Side-chain changes in a minibinder against a DUF2059 domain-containing protein

The starting design is a minibinder of 63 residues whose three helices lie against a largely helical site on a DUF2059 domain-containing protein from Comamonadaceae. All structures described here are models, and every binding outcome is predicted from them rather than measured.

Target sequence: MPPIISRIVLTAFLTVSFVTQAQTPQGAPALSPTAMLVQSMGFAAEFKAQVQRMQALPNHAEKTAPRLLALEKKMINLSEVELGGAIARALDTSLSASDSILIAEHYNSSLGKKLARLTEQAQAAAAKDKTASFTVHLANLLQTLSPDERRGLDTFAATGATDRLVKLLDSEAFNQALLRELEALPVAAR

Starting binder sequence: MAEKFIEEGKRLVKVAKERKFSPSEREILKLAFIQWLGYNAEDHDEYEEVKEVFEYLEEKFSR

Computed backbone of the complex, before any changes:
């Protein structure tokens, strides 16, 4: 039922919560907080990865509107800088600078990186050991967090910043804004 | 509606209650679980189910 773009965006955000690339803004003008969030979390790379997964599904071309297939091709062919810029501009109308900063600081913190590592460990364990579900593997690893780490999670959760971002990424308003930004970009010259 | 992913989502809710995970820990469980389902979806119907499970978990963990 949801548009394919909404599924790509939601899945990509959830994935970037567990991948921190060592990305430094290079040679560009000062990035807005939202652009820095998008760059630091690797949204562009993950959007491309999710499009590639969708394209590998059985009968994808038959099940996908031609306009969406063209947008998928454009997303794959844009540079990460260009695609990341489009995502950031689509977010800027609704995501506050303070929320962008809070989210980026959390997911780049030692706690955020530990959570990503635990999630990856649970994924690897579930792939190798089918006797327990991914849920059980992850639950066991989360129970190893210290009281200080749990307090850090509670402090970040109390800001509501991640919840607002997730709801925005799932919204029709963001989906339409992203589509407009993608349609406004020329084909990438690479 | 495919039932494989929703049954795993129900198990996640049960585990979260039984182990008394906090709201912040439940958020981590929810996000990581949806990511796992997205990586394991093998056709368009399963991708649709991932969204349905996400909505289910949003409802169950919104307290």

The binder's first helix and the following loop rest on the target helix spanning Thr135 to Gln143. Its second helix presents hydrophobic side chains to target Leu14, Phe134, Leu138, Leu142 and Leu153, while its third reaches target Leu10, Met54, Leu57 and Asp170. Each round alters the best design so far, called the incumbent.

The first round evaluates R19L with W36Y, and the predicted effect on binding is unfavorable. Binder Arg19 lies against target Ala139 and hydrogen-bonds to Asn140 and Gln143, whereas leucine only rests on Gln143. In the second helix, binder Trp36 spans target Gln123, Ala126 and Phe134, of which the smaller tyrosine keeps Phe134. The combined loss of coverage may explain the result, but neither change can be blamed alone.

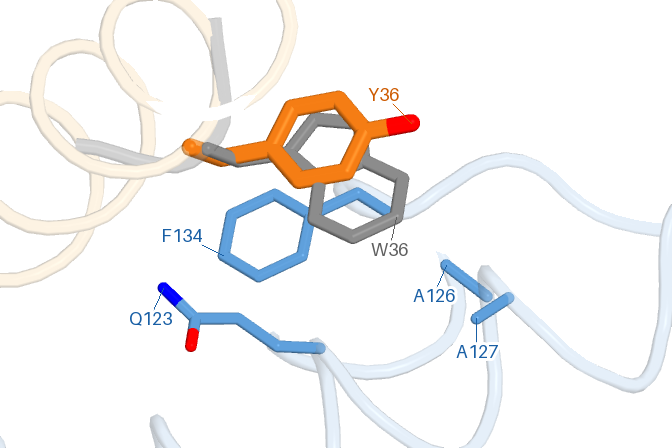
Binder change W36Y, with the old side chain in gray, the new one in orange, and target Gln123, Ala126, Ala127 and Phe134 in blue. Here and below, any dashes link polar atoms that lie close in one sampled model; the discussion ignores those that don't recur across predictions.

For Q35N with Y39K, the second round computes essentially unaltered binding. In the binder's second helix, Asn35 keeps the contact with target Thr15, bonds to its backbone and also reaches Leu14. Binder Lys39 stays on target Thr15 but gives up Arg53, to which binder Gly38 also loses its backbone hydrogen bond. Gains and losses may cancel, and the starting design remains the incumbent.

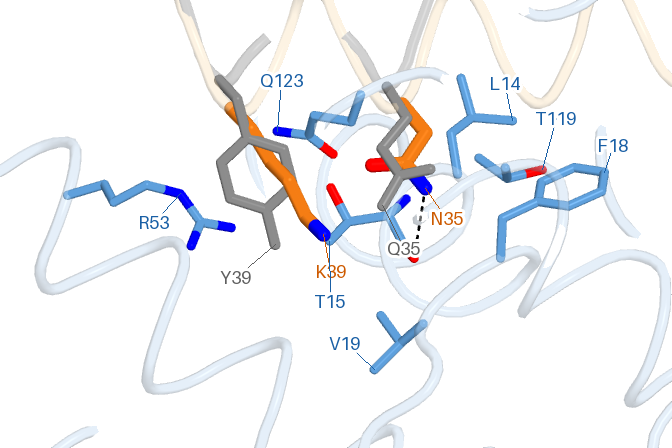
Binder changes Q35N and Y39K near target Leu14, Thr15 and Arg53.

With E8P, I28L and L31R in place in round three, the binder is predicted to bind worse. Binder Leu28 keeps target Leu142 and exchanges Leu153 for Phe18 and Leu115, while position 31 moves from target Leu14 to Phe18 and Thr162. Binder position 8 is peripheral before and after. Proline could disturb the first helix, and arginine brings charge into largely hydrophobic surroundings, but the round does not separate these possible costs.

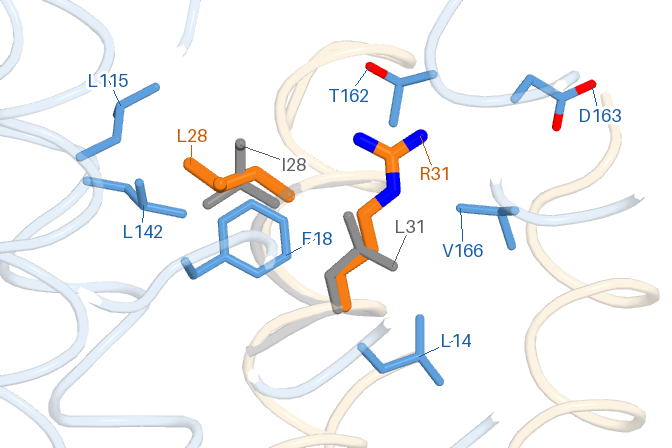
Binder changes L31R and I28L among target Leu14, Phe18, Leu115, Leu142 and Thr162.

Round four assesses L31V, A32G and N40D, and the prediction is strongly unfavorable. The variant cannot be placed reliably on the target, so its contacts are unknown. In the incumbent, binder Leu31 meets target Leu14, binder Ala32 meets target Phe134, and binder Asn40 only grazes target Arg53. Valine and glycine are smaller and poorer helix formers than the residues they replace, so both packing and the second helix itself may suffer.

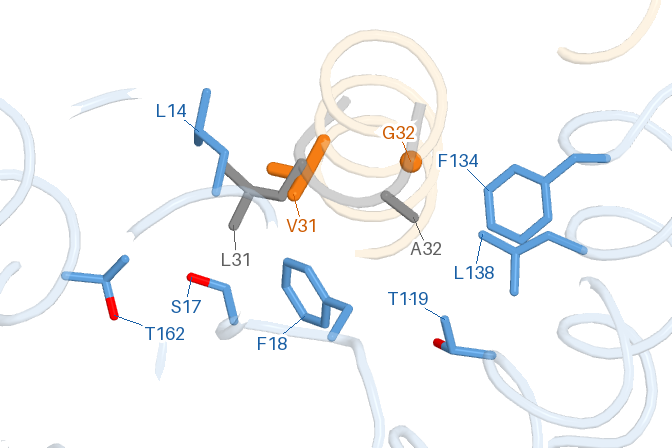
Binder changes L31V and A32G beside target Leu14, Phe18, Phe134 and Leu138.

Computed binding is about the same for R19W, the sole change in round five. Tryptophan forfeits the arginine's hydrogen bonds to target Asn140 and Gln143, but lies across both residues and Ala139. Broad packing apparently can stand in for polar bonds at this point on the first helix. The change is not kept.

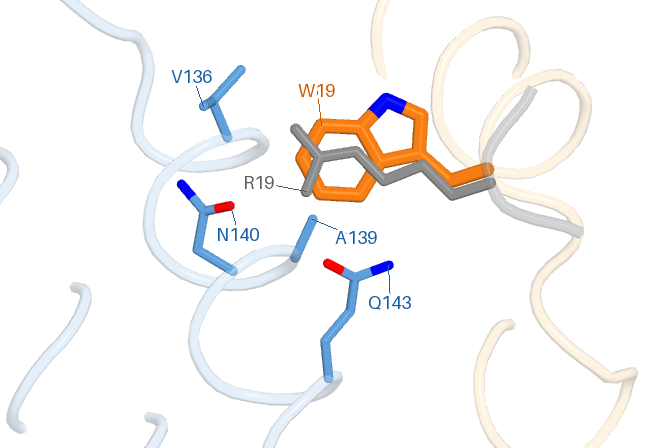
Binder change R19W with target Val136, Ala139, Asn140 and Gln143.

Carrying V15A and G38A in round six, the binder is expected to bind less well. Shortening binder Val15 removes its contact with target Thr135. In the second helix, Ala38 lacks the backbone hydrogen bond that glycine makes to target Arg53, and only brushes that residue and Thr11. Either loss could contribute, and both changes are dropped.

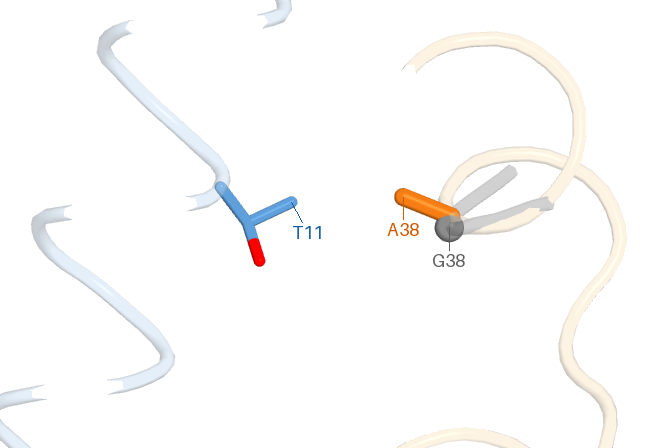
Binder change G38A next to target Thr11.

Round seven tests Y39L with F54Y, and the predicted effect is neutral. Binder Leu39 has only glancing contact with target Thr15 and Arg53, both of which the tyrosine engages. In the third helix, binder Tyr54 keeps target Leu10 but not Val166. Elsewhere, binder Phe21 gains target Leu142 and binder Trp36 loses target Gln123. Together with round two, this suggests that position 39 tolerates quite different side chains. The incumbent stands.

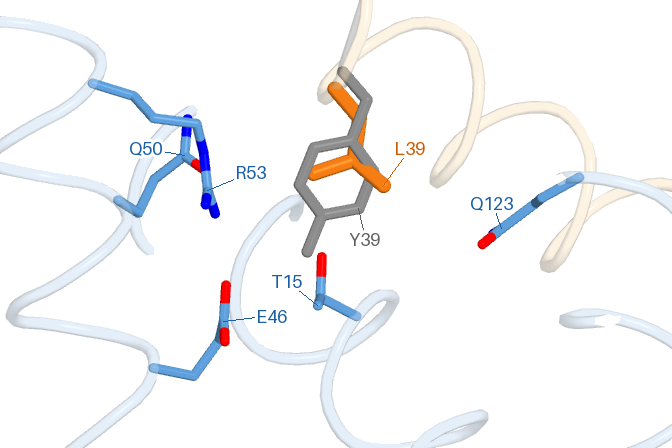
Binder change Y39L near target Thr15, Glu46, Arg53 and Gln123.

For E25Q with E42Q, round eight computes tighter binding, and the variant becomes the incumbent. Binder Gln25, early in the second helix, gives up a salt bridge to target Arg150, while loop position 42 stays at the fringe of target Leu57 and Pro58. In the first helix, binder Glu8 gains hydrogen bonds to target Thr135 and binder Arg11 meets target Ser133. Meanwhile, binder Phe33 leaves target Phe134, and binder Trp36 leaves target Gln123 and Ala126. Contacts at the changed positions do not explain the gain, although removing negative charge may let the binder settle differently.

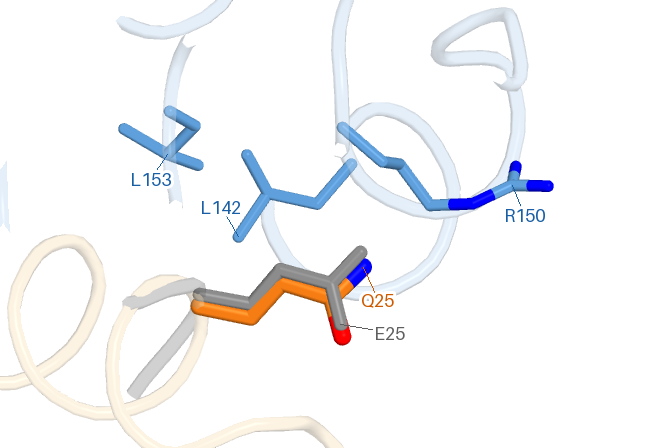
Binder change E25Q with target Leu142, Arg150 and Leu153.

With L12T added in round nine, the binder is predicted to bind better. Like the leucine it replaces in the first helix, threonine sits against target Thr135, but it also forms a hydrogen bond to it. This gain belongs to a single change, and the likely reason is that a side chain bearing both a methyl and a hydroxyl suits a partner of the same mixed character. Thr12 is carried forward.

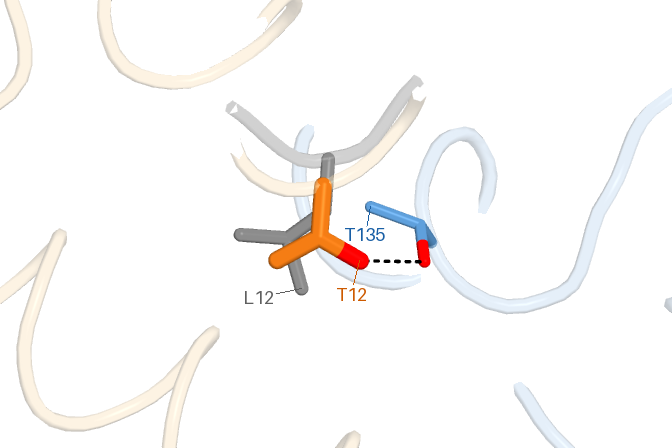
Binder change L12T beside target Thr135.

Round ten evaluates F21Q with Q25V, and the computed verdict is strongly unfavorable. No dependable model of the complex emerges. In the incumbent, the binder's loop residue Phe21 covers target Ala139 and Gln143, whereas its Gln25 only skims target Leu142 and Arg150. Losing the aromatic ring is a plausible cause, though valine might also unsettle the start of the second helix.

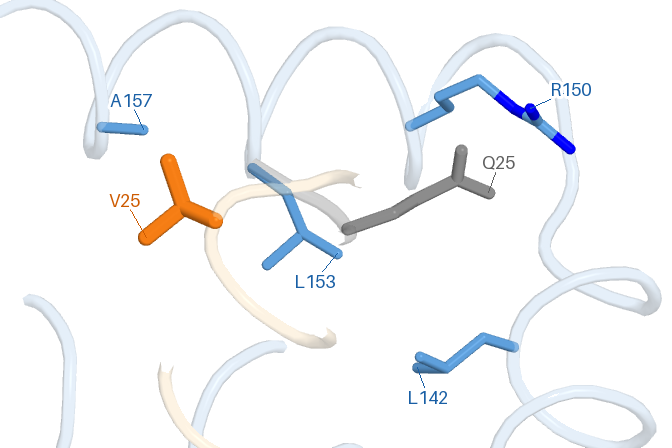
Binder change Q25V, laid onto the earlier design's pose, with target Leu142, Arg150, Leu153 and Ala157.

The calculation for S24V with E27K in round eleven gives weaker binding. Binder Ser24 hydrogen-bonds to target Asp154, which the valine side chain cannot do, and Val24 rests on target Leu153 and Ala157. Binder Lys27 turns a marginal contact into a salt bridge with target Asp163. Elsewhere, binder Gln25 gains a bond to the backbone of target Leu142, binder Glu8 loses one to that of target Phe134, and binder Ile28 leaves target Leu153. The new charge pair apparently fails to offset the losses.

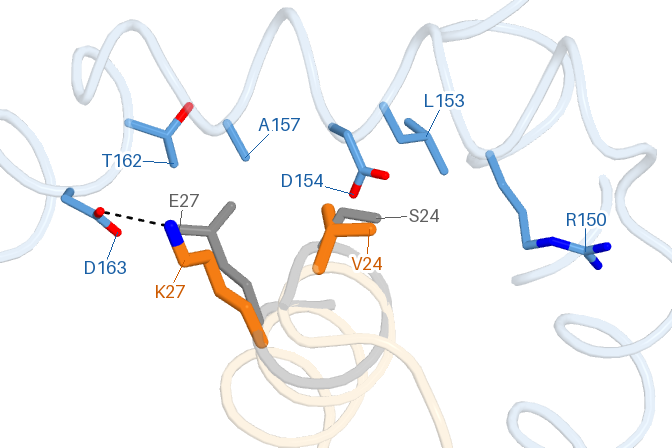
Binder changes S24V and E27K near target Leu153, Asp154, Ala157 and Asp163.

With R11E, W36Y and E48K in round twelve, the binder is expected to bind better, and all three enter the incumbent. Binder Glu11 hydrogen-bonds to target Ser133, where arginine lay against Ser133 and Val136. Binder Tyr36 retains target Phe134, by now the tryptophan's only partner, so the smaller ring may have less to lose than in round one. In the third helix, position 48 goes from faint contact with target Pro2 and Pro3 to nothing persistent. Binder Val15, Arg19 and Phe21 gain packing on target Thr135, Ala139 and Leu142, respectively, as binder Glu8 loses its hydrogen bonds. A better seated first helix may be responsible, but no single change can be credited.

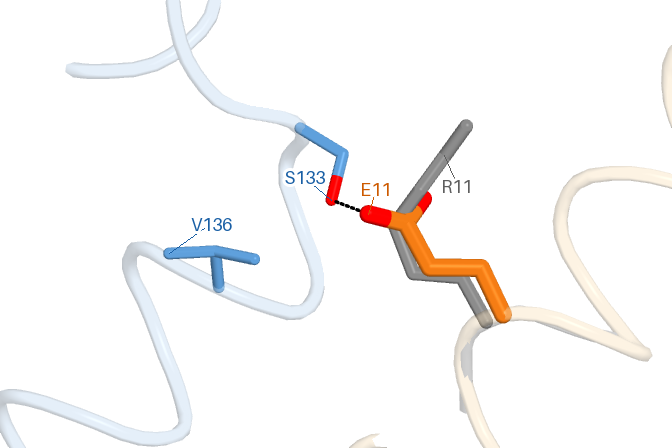
Binder change R11E with target Ser133 and Val136.

Round thirteen examines Y36A, Y47K and K48I, and the prediction is strongly unfavorable. The variant has no trustworthy placement on the target. The changes remove the binder's Tyr36 ring from target Phe134 and put a charge where its Tyr47 lies among target Leu10, Met54 and Leu57. Since binder Lys48 has no lasting contact to lose, the aromatic losses are the likelier explanation.

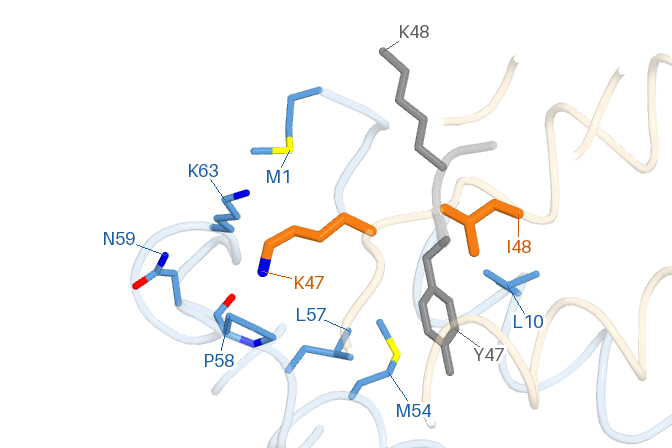
Binder changes Y47K and K48I, laid onto the earlier design's pose, with target Leu10, Met54, Leu57 and Lys63.

Computed binding is much weaker for F21Y, L31E and D43A in round fourteen. Binder Leu31 lies against target Ser17 and Phe18, with a backbone hydrogen bond to Ser17, and glutamate trades all of this for a bond to target Tyr107. Binder Tyr21 keeps target Ala139 but not Leu142 or Gln143, and binder Arg19 loses its bond to target Gln143. Loop position 43 stays marginal to target Leu57. As in round three, charge at position 31 may be a poor match, though the losses around position 21 could matter as much.

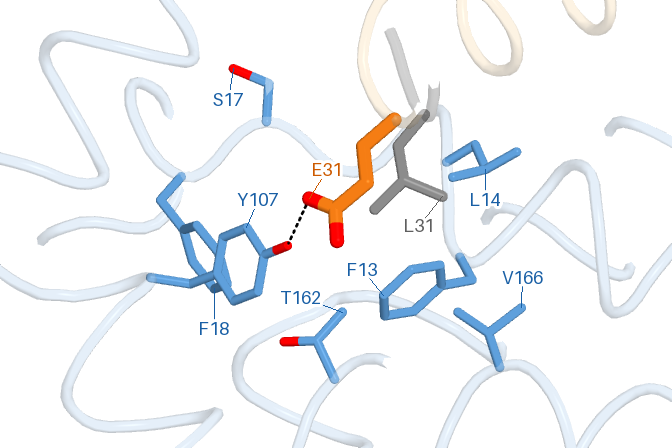
Binder change L31E among target Phe13, Ser17, Phe18 and Tyr107.

With I28M in place in round fifteen, the binder is predicted to bind about as well as before. Methionine keeps the isoleucine's contacts with target Leu115 and Leu142 and reaches Phe18 instead of Leu153. This hydrophobic patch seems to accept either shape, and the incumbent retains Ile28.

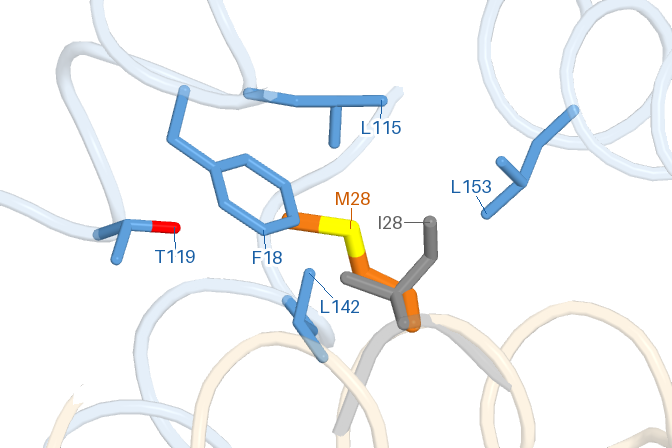
Binder change I28M with target Phe18, Leu115, Leu142 and Leu153.

The best design overall is the incumbent from round twelve, which carries R11E, L12T, E25Q, W36Y, E42Q and E48K. It is predicted to bind far better than the starting design, and its interface is modeled with confidence.

Final binder sequence: MAEKFIEEGKETVKVAKERKFSPSQREILKLAFIQYLGYNAQDHDEYKEVKEVFEYLEEKFSR

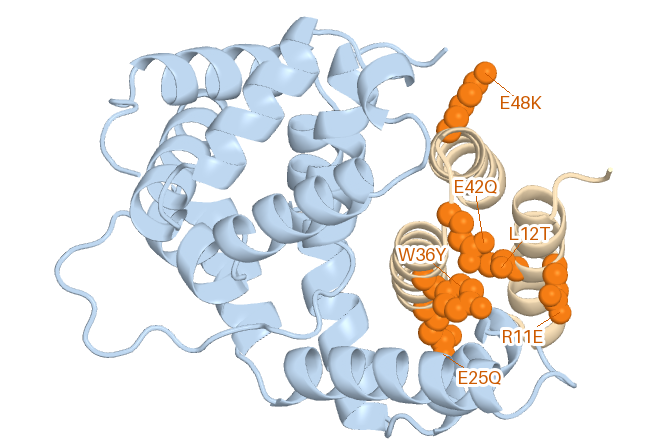
The whole final complex, with the target in pale blue, the binder in pale orange and the side chains that differ from the start as orange spheres.

Against this target, the predictions favor a hydrophobic face on the binder's second helix. Binder Ile28, for which methionine serves about equally, meets target Leu115 and Leu142. Binder Leu31 meets target Phe18, and binder Ala32, Phe33 and Tyr36 gather around target Phe134. Aromatic residues flank this face, with binder Phe21 on target Ala139, Leu142 and Gln143, and binder Tyr47 on target Leu10, Met54 and Leu57.

Around that core, the models favor short polar side chains with hydrogen-bond partners. The clearest case is binder Thr12 with target Thr135, while binder Glu11 with target Ser133 and binder Ser24 with target Asp154 have support only from combined changes, as do the glutamines at binder positions 25 and 42. Position 19 accepts arginine or tryptophan, and position 39 appears permissive. Binder His44 and Lys51 engage target His60 and Asp170, respectively, but are never varied.

The predictions disfavor designs with charge at binder position 31, proline or glycine introduced into the contacting helices, a trimmed Val15, a more polar replacement for Phe21, or loss of the rings at positions 36 and 47. Each of these cautions is inferred from changes made in combination.